Q: What is the starting design, and how does it sit?

A: It is a nanobody against a cyanobacterial toxin of the type II toxin-antitoxin HigB family.

Target: MELIRKAQLRNDASKYGDTKRVVEEWISIVKDADWNDITKVRKTYPSADYVKGKTVFNIKGNSYRLITIIDYSLKLVVYETFLTHADYDKYQF

Starting binder: DVQLVESGGGLVQAGGSLRLSCAASGFTFSKYMMYWGRQAPGKGREWVSGISADGGDTAYASSVKGRFTISRDNAKNTLYLQMNNLKPEDTALYYCVKPNFRLGDERVTGGNSSYWGQGTQVTVSS

The two are predicted to dock like this:
């Protein structure tokens, strides 16, 4: 997949002292992935969720949520925001 | 109505340059990230480059990185693609693309469908 806004993801996640390795692993996995639907995403990340047209990844177990928008036809993953689990609960209605 | 009108395509020799433009109307251009896409003869559509709504973040397909530069002018509602060191494999119909979402919106509507212009032909001779 092509991953858009990697620099913003790294910057947002750097606010937390325990995220650098897992974020770089996620970036590497996405860049090597060939996802054509949510089922293929879930083969790579079984806990990935599809909510209101967005794809949400669990990072470092249940500690963080990585929110994306995926265009499968263009093979694009667009990074939107990086939240703690608590902030994600407030974000989601 | 969303309208995307591409221009600046043409015939160019390998190693040459072209600058593509896209005039956008029917939406708040400055609130949306924008893409360039292309379709070569006998191939599917591919993403070429993207730019954030404010122009601060850019991204490129590996095949064009270092040769193409995406930019935008939000005051003129115009997207640009500067294409340098053109190669025969860059021959394609080039499209301006508006994603069907804004970053930060609560939900993505329209099933992730993007709006594509009519395209402008770029032909690179060897």
């Amino acid at each position: 997949m092509e991953l858009i806004r990697k620099a913003q993801l790294r910057n947002d996640a750097s606010k937390y002292g325990d995220t650098k390795r897992v974020v770089e692993e996620w970036i590497s996995i996405v860049k090597d992935a060939d996802w054509n639907d949510i089922t293929k995403v879930r083969k790579t990340y079984p806990s990935a969720d599809y909510v209101k047209g967005k794809t949400v990844f669990n990072i470092k177990g249940n500690s963080y949520r990585l929110i994306t928008i995926i265009d499968y036809s263009l093979k694009l993953v667009v990074y939107e925001t990086f939240l703690t689990h608590a902030d994600y609960d407030k974000y989601q209605f | 109505d969303v309208q995307l009108v591409e221009s600046g395509g043409g015939l160019v020799q390998a190693g040459g340059s072209l600058r593509l433009s896209c005039a956008a109307s029917g939406f708040t251009f400055s609130k949306y990230m924008m893409y360039w896409g292309r379709q070569a003869p006998g191939k599917g559509r591919e993403w070429v480059s993207g730019i954030s709504a404010d122009g601060g973040d850019t991204a490129y397909a590996s095949s064009v990185k270092g040769r193409f530069t995406i930019s935008r002018d939000n005051a003129k509602n115009t997207l640009y693609l500067q294409m340098n060191n053109l190669k025969p494999e860059d021959t394609a119909l080039y499209y301006c693309v508006k994603p069907n979402f804004r970053l930060g919106d609560e939900r993505v509507t329209g099933g992730n469908s993007s709006y594509w212009g009519q395209g402008t032909q770029v032909t690179v001779s060897s």

Every structure here, and every gain, loss or tie, is computed rather than measured. Numbering runs sequentially along each chain, without an antibody scheme.

The binder's M33, Y35, W47, A59 and W116 cover a hydrophobic patch formed by target I4, L74, L76 and V78. In CDR3, F101 lies against target I69 and L103 against R5 and E80, while G104, D105 and V108 use their backbones to hydrogen-bond to target E80, K54 and K52, respectively. This design is the first template, the best so far against which a candidate is compared.

Q: Were the binder to carry S52->D/E106->K/R107->E, how would it fare?

A: Likely better than the template. In CDR2, S52 has no steady partner, whereas D52 forms a salt bridge with target R5. In CDR3, position 106 gives up its bridge to target K52 and its packing on F93, but E107 replaces arginine with a complementary charge beside that lysine. The new pairings may outweigh the loss, though no change is isolated. This becomes the template.

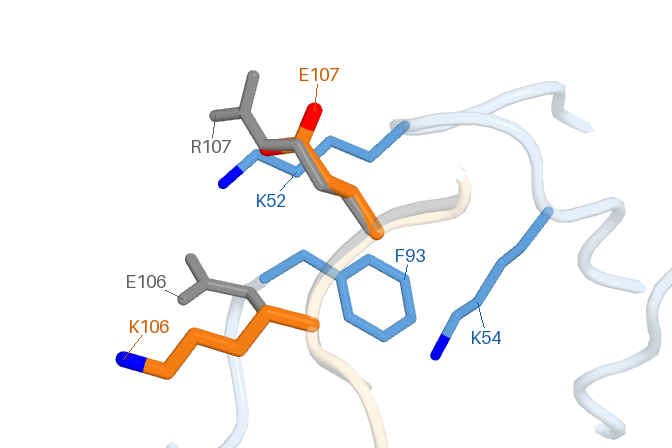
E106->K/R107->E near target K52, K54 and F93, with old side chains gray, new ones orange and target residues blue. The close-ups each come from a single predicted structure, whose polar contacts are dashed; some don't hold up in repeat predictions, and the text doesn't count them.

Q: Does D52->F/D105->G/S114->N compromise recognition of the target?

A: Yes, predicted recognition suffers. F52 rests against target I4 and R5 but cannot form the salt bridge. G105 retains its backbone bond to target K54, and N114 gains a hydrogen bond to D71, yet binder V108 loses its backbone pairing with target K52. The missing bridge and pairing plausibly cost more than the additions return.

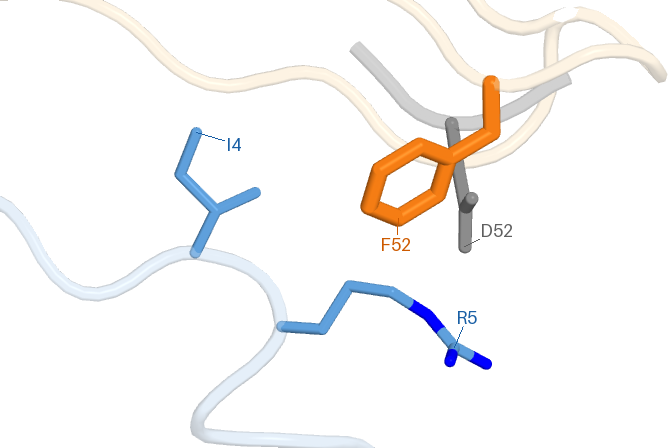
D52->F beside target I4 and R5.

Q: Does D57->Y/V108->L/S114->G leave binding intact?

A: No, it is expected to impair binding. Y57 in CDR2 reaches target I4 and bonds to the R5 backbone, but binder D52 loses its bridge to R5, perhaps displaced by the ring. L108 keeps valine's contacts, and G114 gives up only a faint touch on target D71.

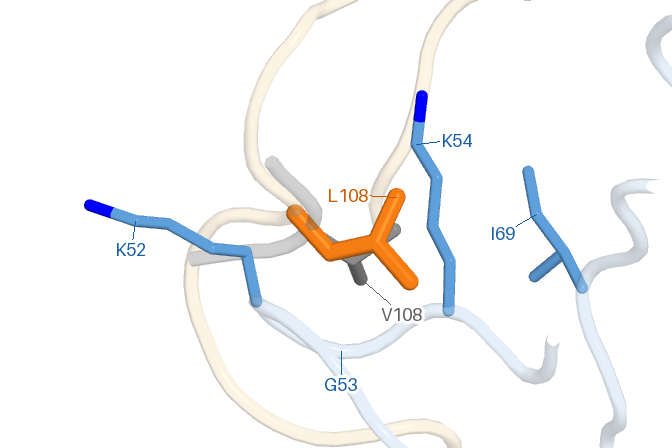
V108->L with target K52, G53, K54 and I69.

Q: Y35->R/S114->T: good idea or bad idea for binding?

A: Bad idea, by the prediction: binding drops steeply, and no reliable pose emerges. Y35 in CDR1 normally lies on target I4 and L76, a greasy surface poorly suited to arginine's charge. That seems a likelier cause than the mild change at peripheral position 114.

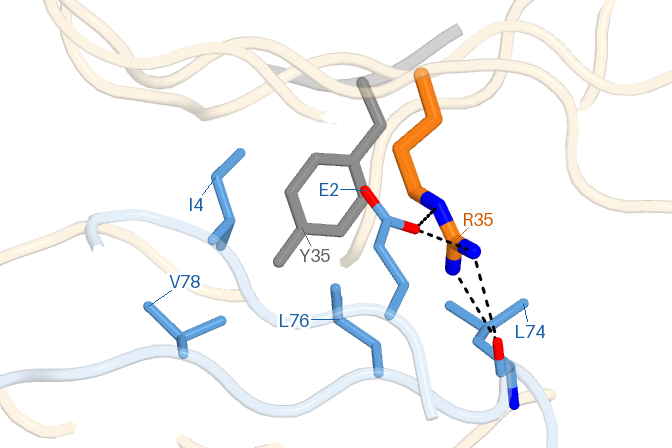
Y35->R with target E2, I4, L74, L76 and V78.

Q: Does binding survive M33->F/D105->N intact?

A: No, it weakens greatly in the model. Position 33 in CDR1 moves from target V78 to I4, and N105 meets Y91 instead of bonding to K54. Binder D57, A59 and L103 also lose contacts. A rigid ring or the missing negative charge could be unsettling the fit.

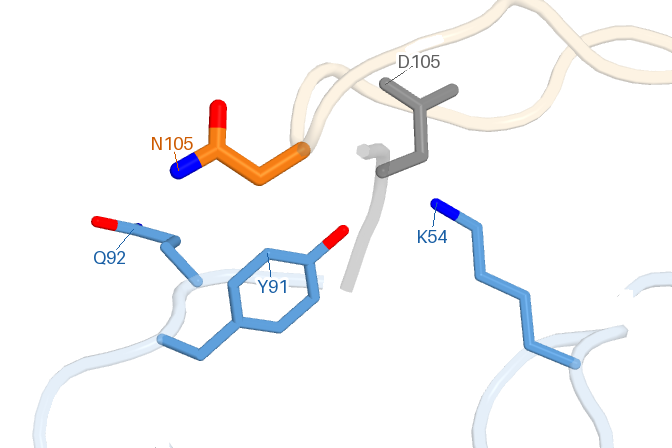
D105->N with target K54, Y91 and Q92, the old binder laid onto the new pose.

Q: How would a binder with D57->N/R102->S/K106->F fare?

A: Likely far worse than the template, with no dependable placement. D57 sits against target R5, so neutralizing it could remove some attraction. R102 and K106 in CDR3 only graze the target, and the contacts do not explain so large a fall.

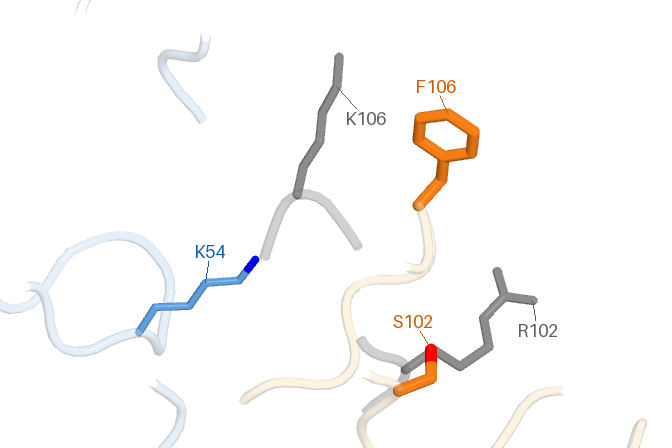
K106->F/R102->S near target K54, the variant laid onto the template's pose.

Q: Is recognition compromised by F101->I/K106->Y?

A: Yes, severely, according to the prediction, which finds no convincing complex. F101 spans target I69 and V78, and a smaller, branched isoleucine may fill that space poorly. An aromatic at 106 also features in the previous candidate, so it remains a suspect too.

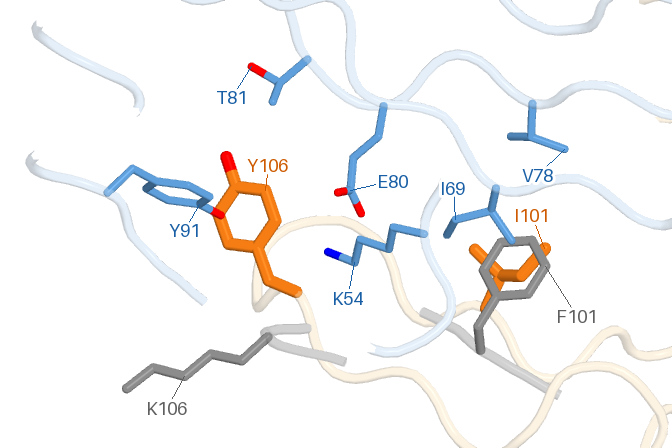
K106->Y/F101->I with target K54, I69, V78, E80, T81 and Y91, the variant laid onto the template's pose.

Q: Is binding left intact by G104->R/D105->F?

A: No, computed binding is greatly impaired and the pose shifts. The backbone bonds to target E80 and K54 give way to glancing contacts with I69 and Q92, and binder V108 no longer pairs with target K52. Glycine allows backbone shapes that other residues resist, so this stretch may be unable to hold its form with two bulky side chains.

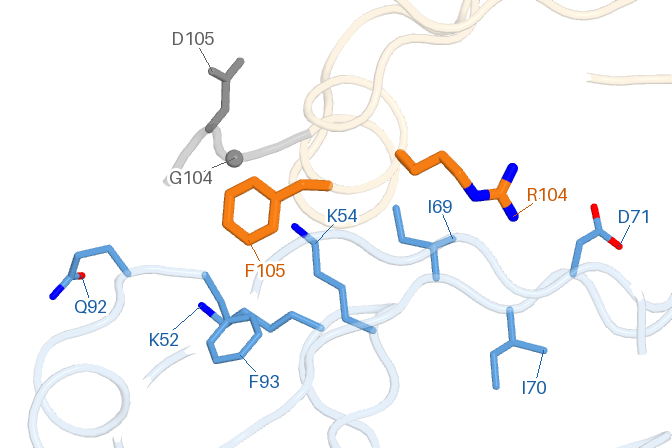
D105->F/G104->R with target K52, K54, I69, I70, D71, Q92 and F93, the old binder laid onto the new pose.

Q: Is M33->I/D57->E/F101->L a good idea or a bad one?

A: A bad one: predicted affinity falls sharply. The longer E57 bonds to the target backbone at R5, K6 and A7, and L101 still covers I69 and V78. However, I33 leaves target V78 for R5, and binder residues 103 to 105 lose their hold on E80 and K54. The CDR2 gains seem to come at CDR3's expense.

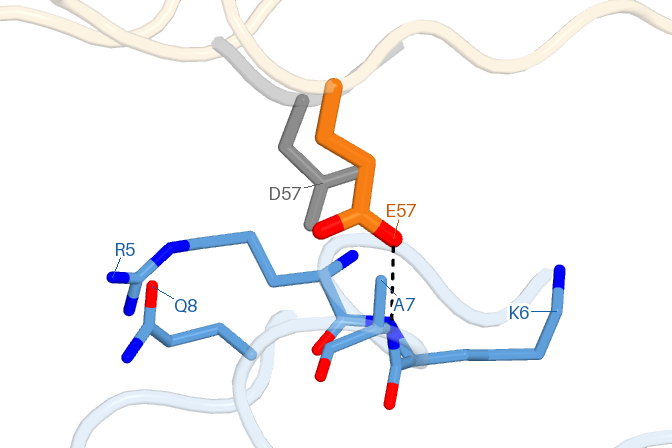
D57->E with target R5, K6, A7 and Q8.

Q: Does binding come through Y35->T/F101->P/L103->M intact?

A: No, it is predicted to weaken drastically, leaving no trustworthy pose. Aromatic rings over target I4, L76, I69 and V78 are replaced by small residues, and proline also constrains CDR3. That probably matters more than putting methionine where leucine meets target R5 and E80.

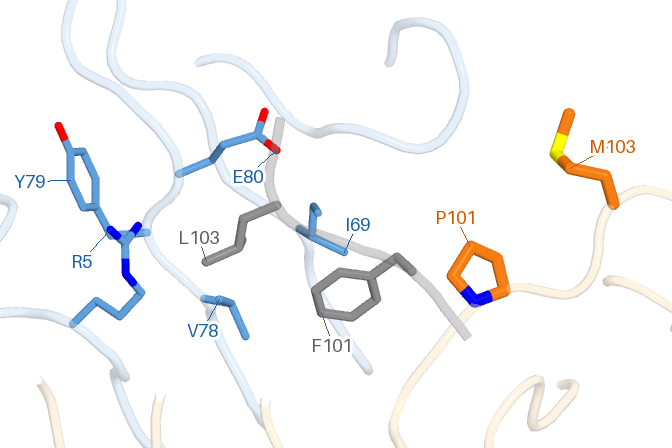
L103->M/F101->P with target R5, I69, V78, Y79 and E80, the variant laid onto the template's pose.

Q: What if the binder carried D52->W/D105->N?

A: It would likely fare far worse, and its position becomes uncertain. Tryptophan cannot replace the salt bridge to target R5, and N105 removes a negative charge near K54. The shared D105->N and the earlier D52->F both appear in weaker candidates, so either position could be responsible.

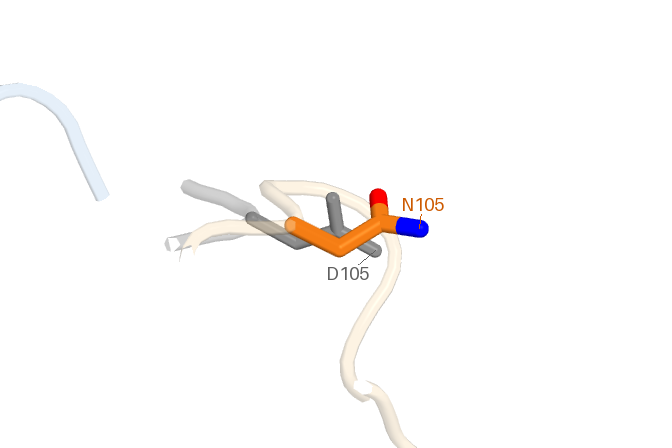
D105->N, with no target residue close enough to be drawn.

Q: Does Y35->H/V108->I compromise recognition?

A: Yes, modelled recognition declines. The smaller, more polar H35 only skims target I4 and L76, where tyrosine packs. I108 preserves valine's contacts with target K52, G53, K54 and I69, which points toward position 35 as the cost.

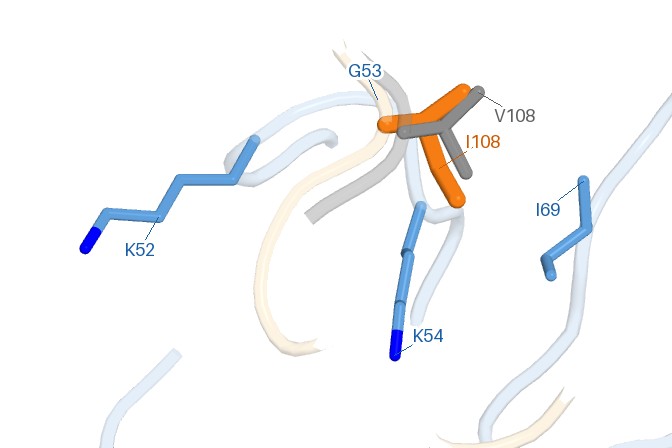
V108->I with target K52, G53, K54 and I69.

Q: Does A59->E/L103->D leave binding intact?

A: No, expected binding is far poorer, and no credible pose is found. E59 puts a charge where alanine meets target I4. D103 replaces leucine's nonpolar packing with an acid beside target E80, inviting repulsion despite the nearby R5.

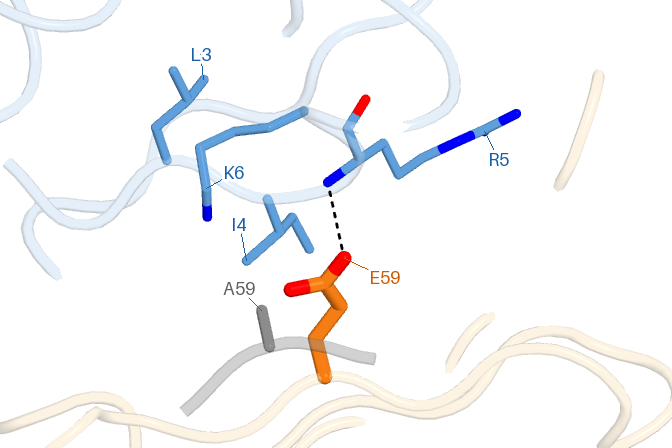
A59->E with target L3, I4, R5 and K6.

Q: And G110->D/G111->P: good idea or bad?

A: Good idea; predicted affinity rises. Neither CDR3 glycine has a steady contact, nor does D110, but P111 settles against target G53. Binder N112 also gains hydrogen bonds with target Y72 and S73. Replacing flexible glycines may steady the loop in a useful shape. This is the new template.

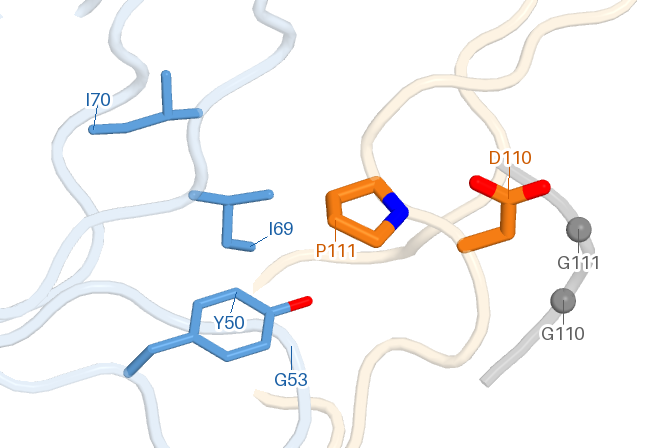
G111->P/G110->D with target Y50, G53, I69 and I70, the old binder laid onto the new pose.

Q: Does binding survive A59->Y/N112->F?

A: Yes, it is predicted to stay about the same. Y59 extends from target I4 to R5, and F112 trades hydrogen bonds for packing against Y72. Binder M33, Y35 and D52 lose some packing, so gains and losses may cancel. The template stays.

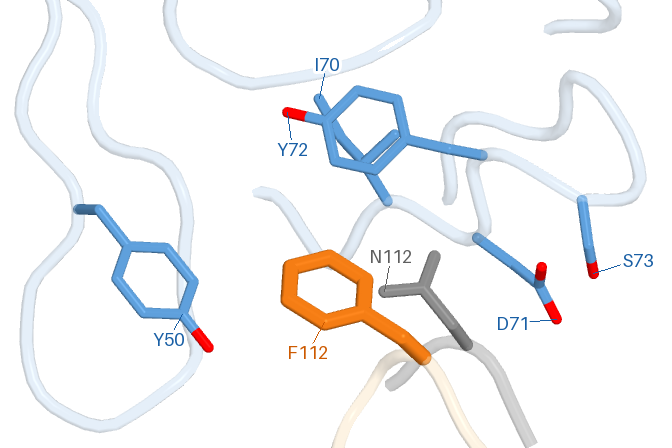
N112->F with target Y50, I70, D71, Y72 and S73.

Q: With Y35->L/D105->L/N112->D, how would the binder fare?

A: Likely far worse than the template. L35 retains target L76 but misses I4 and L74. D112 loses asparagine's hydrogen bonds, possibly repelled by target D71. L105 keeps the backbone bond to K54, though binder V108 slips off target I69.

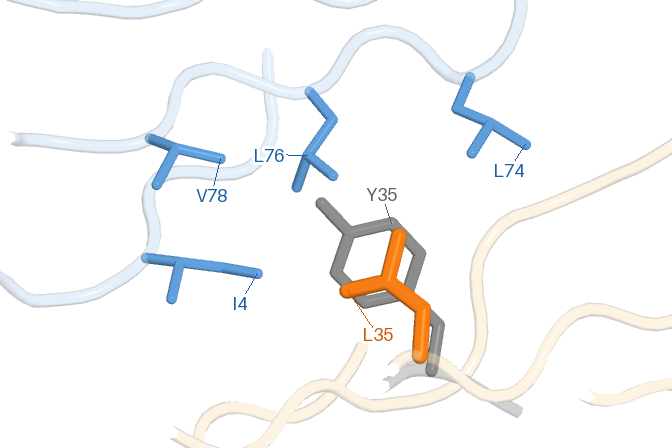
Y35->L with target I4, L74, L76 and V78.

Q: Does D57->A/A59->G/N112->M compromise recognition?

A: No, computed recognition improves. A57 still meets target R5, so an acid there is dispensable, while G59 nearly lets go of I4. M112 exchanges hydrogen bonds for packing on target D71 and Y72, and framework S62 gains a backbone bond to target E2. Binder Y35, W47 and F101 each shed some packing. Smaller CDR2 residues may let the binder reseat, but the credit cannot be divided. These changes are kept.

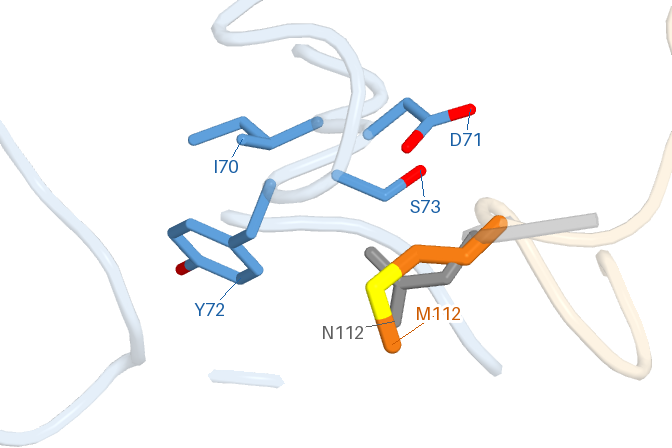
N112->M with target I70, D71, Y72 and S73.

Q: Which design is best overall?

A: That last one, predicted to bind far better than the start, with a confidently modelled interface. It carries S52->D/D57->A/A59->G/E106->K/R107->E/G110->D/G111->P/N112->M.

Final binder: DVQLVESGGGLVQAGGSLRLSCAASGFTFSKYMMYWGRQAPGKGREWVSGIDADGGATGYASSVKGRFTISRDNAKNTLYLQMNNLKPEDTALYYCVKPNFRLGDKEVTDPMSSYWGQGTQVTVSS

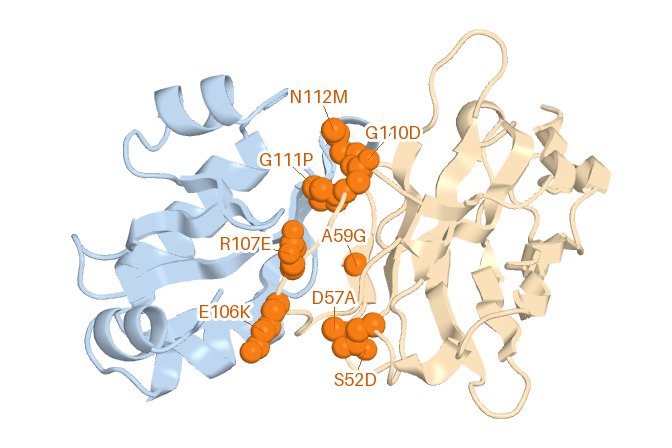
The whole final complex, target pale blue and binder pale orange, with side chains that differ from the start as orange spheres.

Q: What does this target want from a binder?

A: The predictions favor hydrophobic cover for target I4, I69, L74, L76 and V78, supplied by binder M33, Y35, W47, F101 and W116. They favor acids at binder 52 and 107, facing target R5 and K52, and small residues at 57 and 59. In CDR3, they favor L103 against target R5 and E80, backbone bonds from G104, D105 and V108, proline at 111 against target G53, and methionine at 112 against Y72.

They disfavor shrinking the aromatics at 35 and 101, placing charges on the hydrophobic patch, putting acids at 103 or 112, and adding bulk at 52, 104 or 106. Since the changes come in groups, these preferences are inferences, and new contacts do not reliably make up for losing the R5 salt bridge or the CDR3 backbone bonds.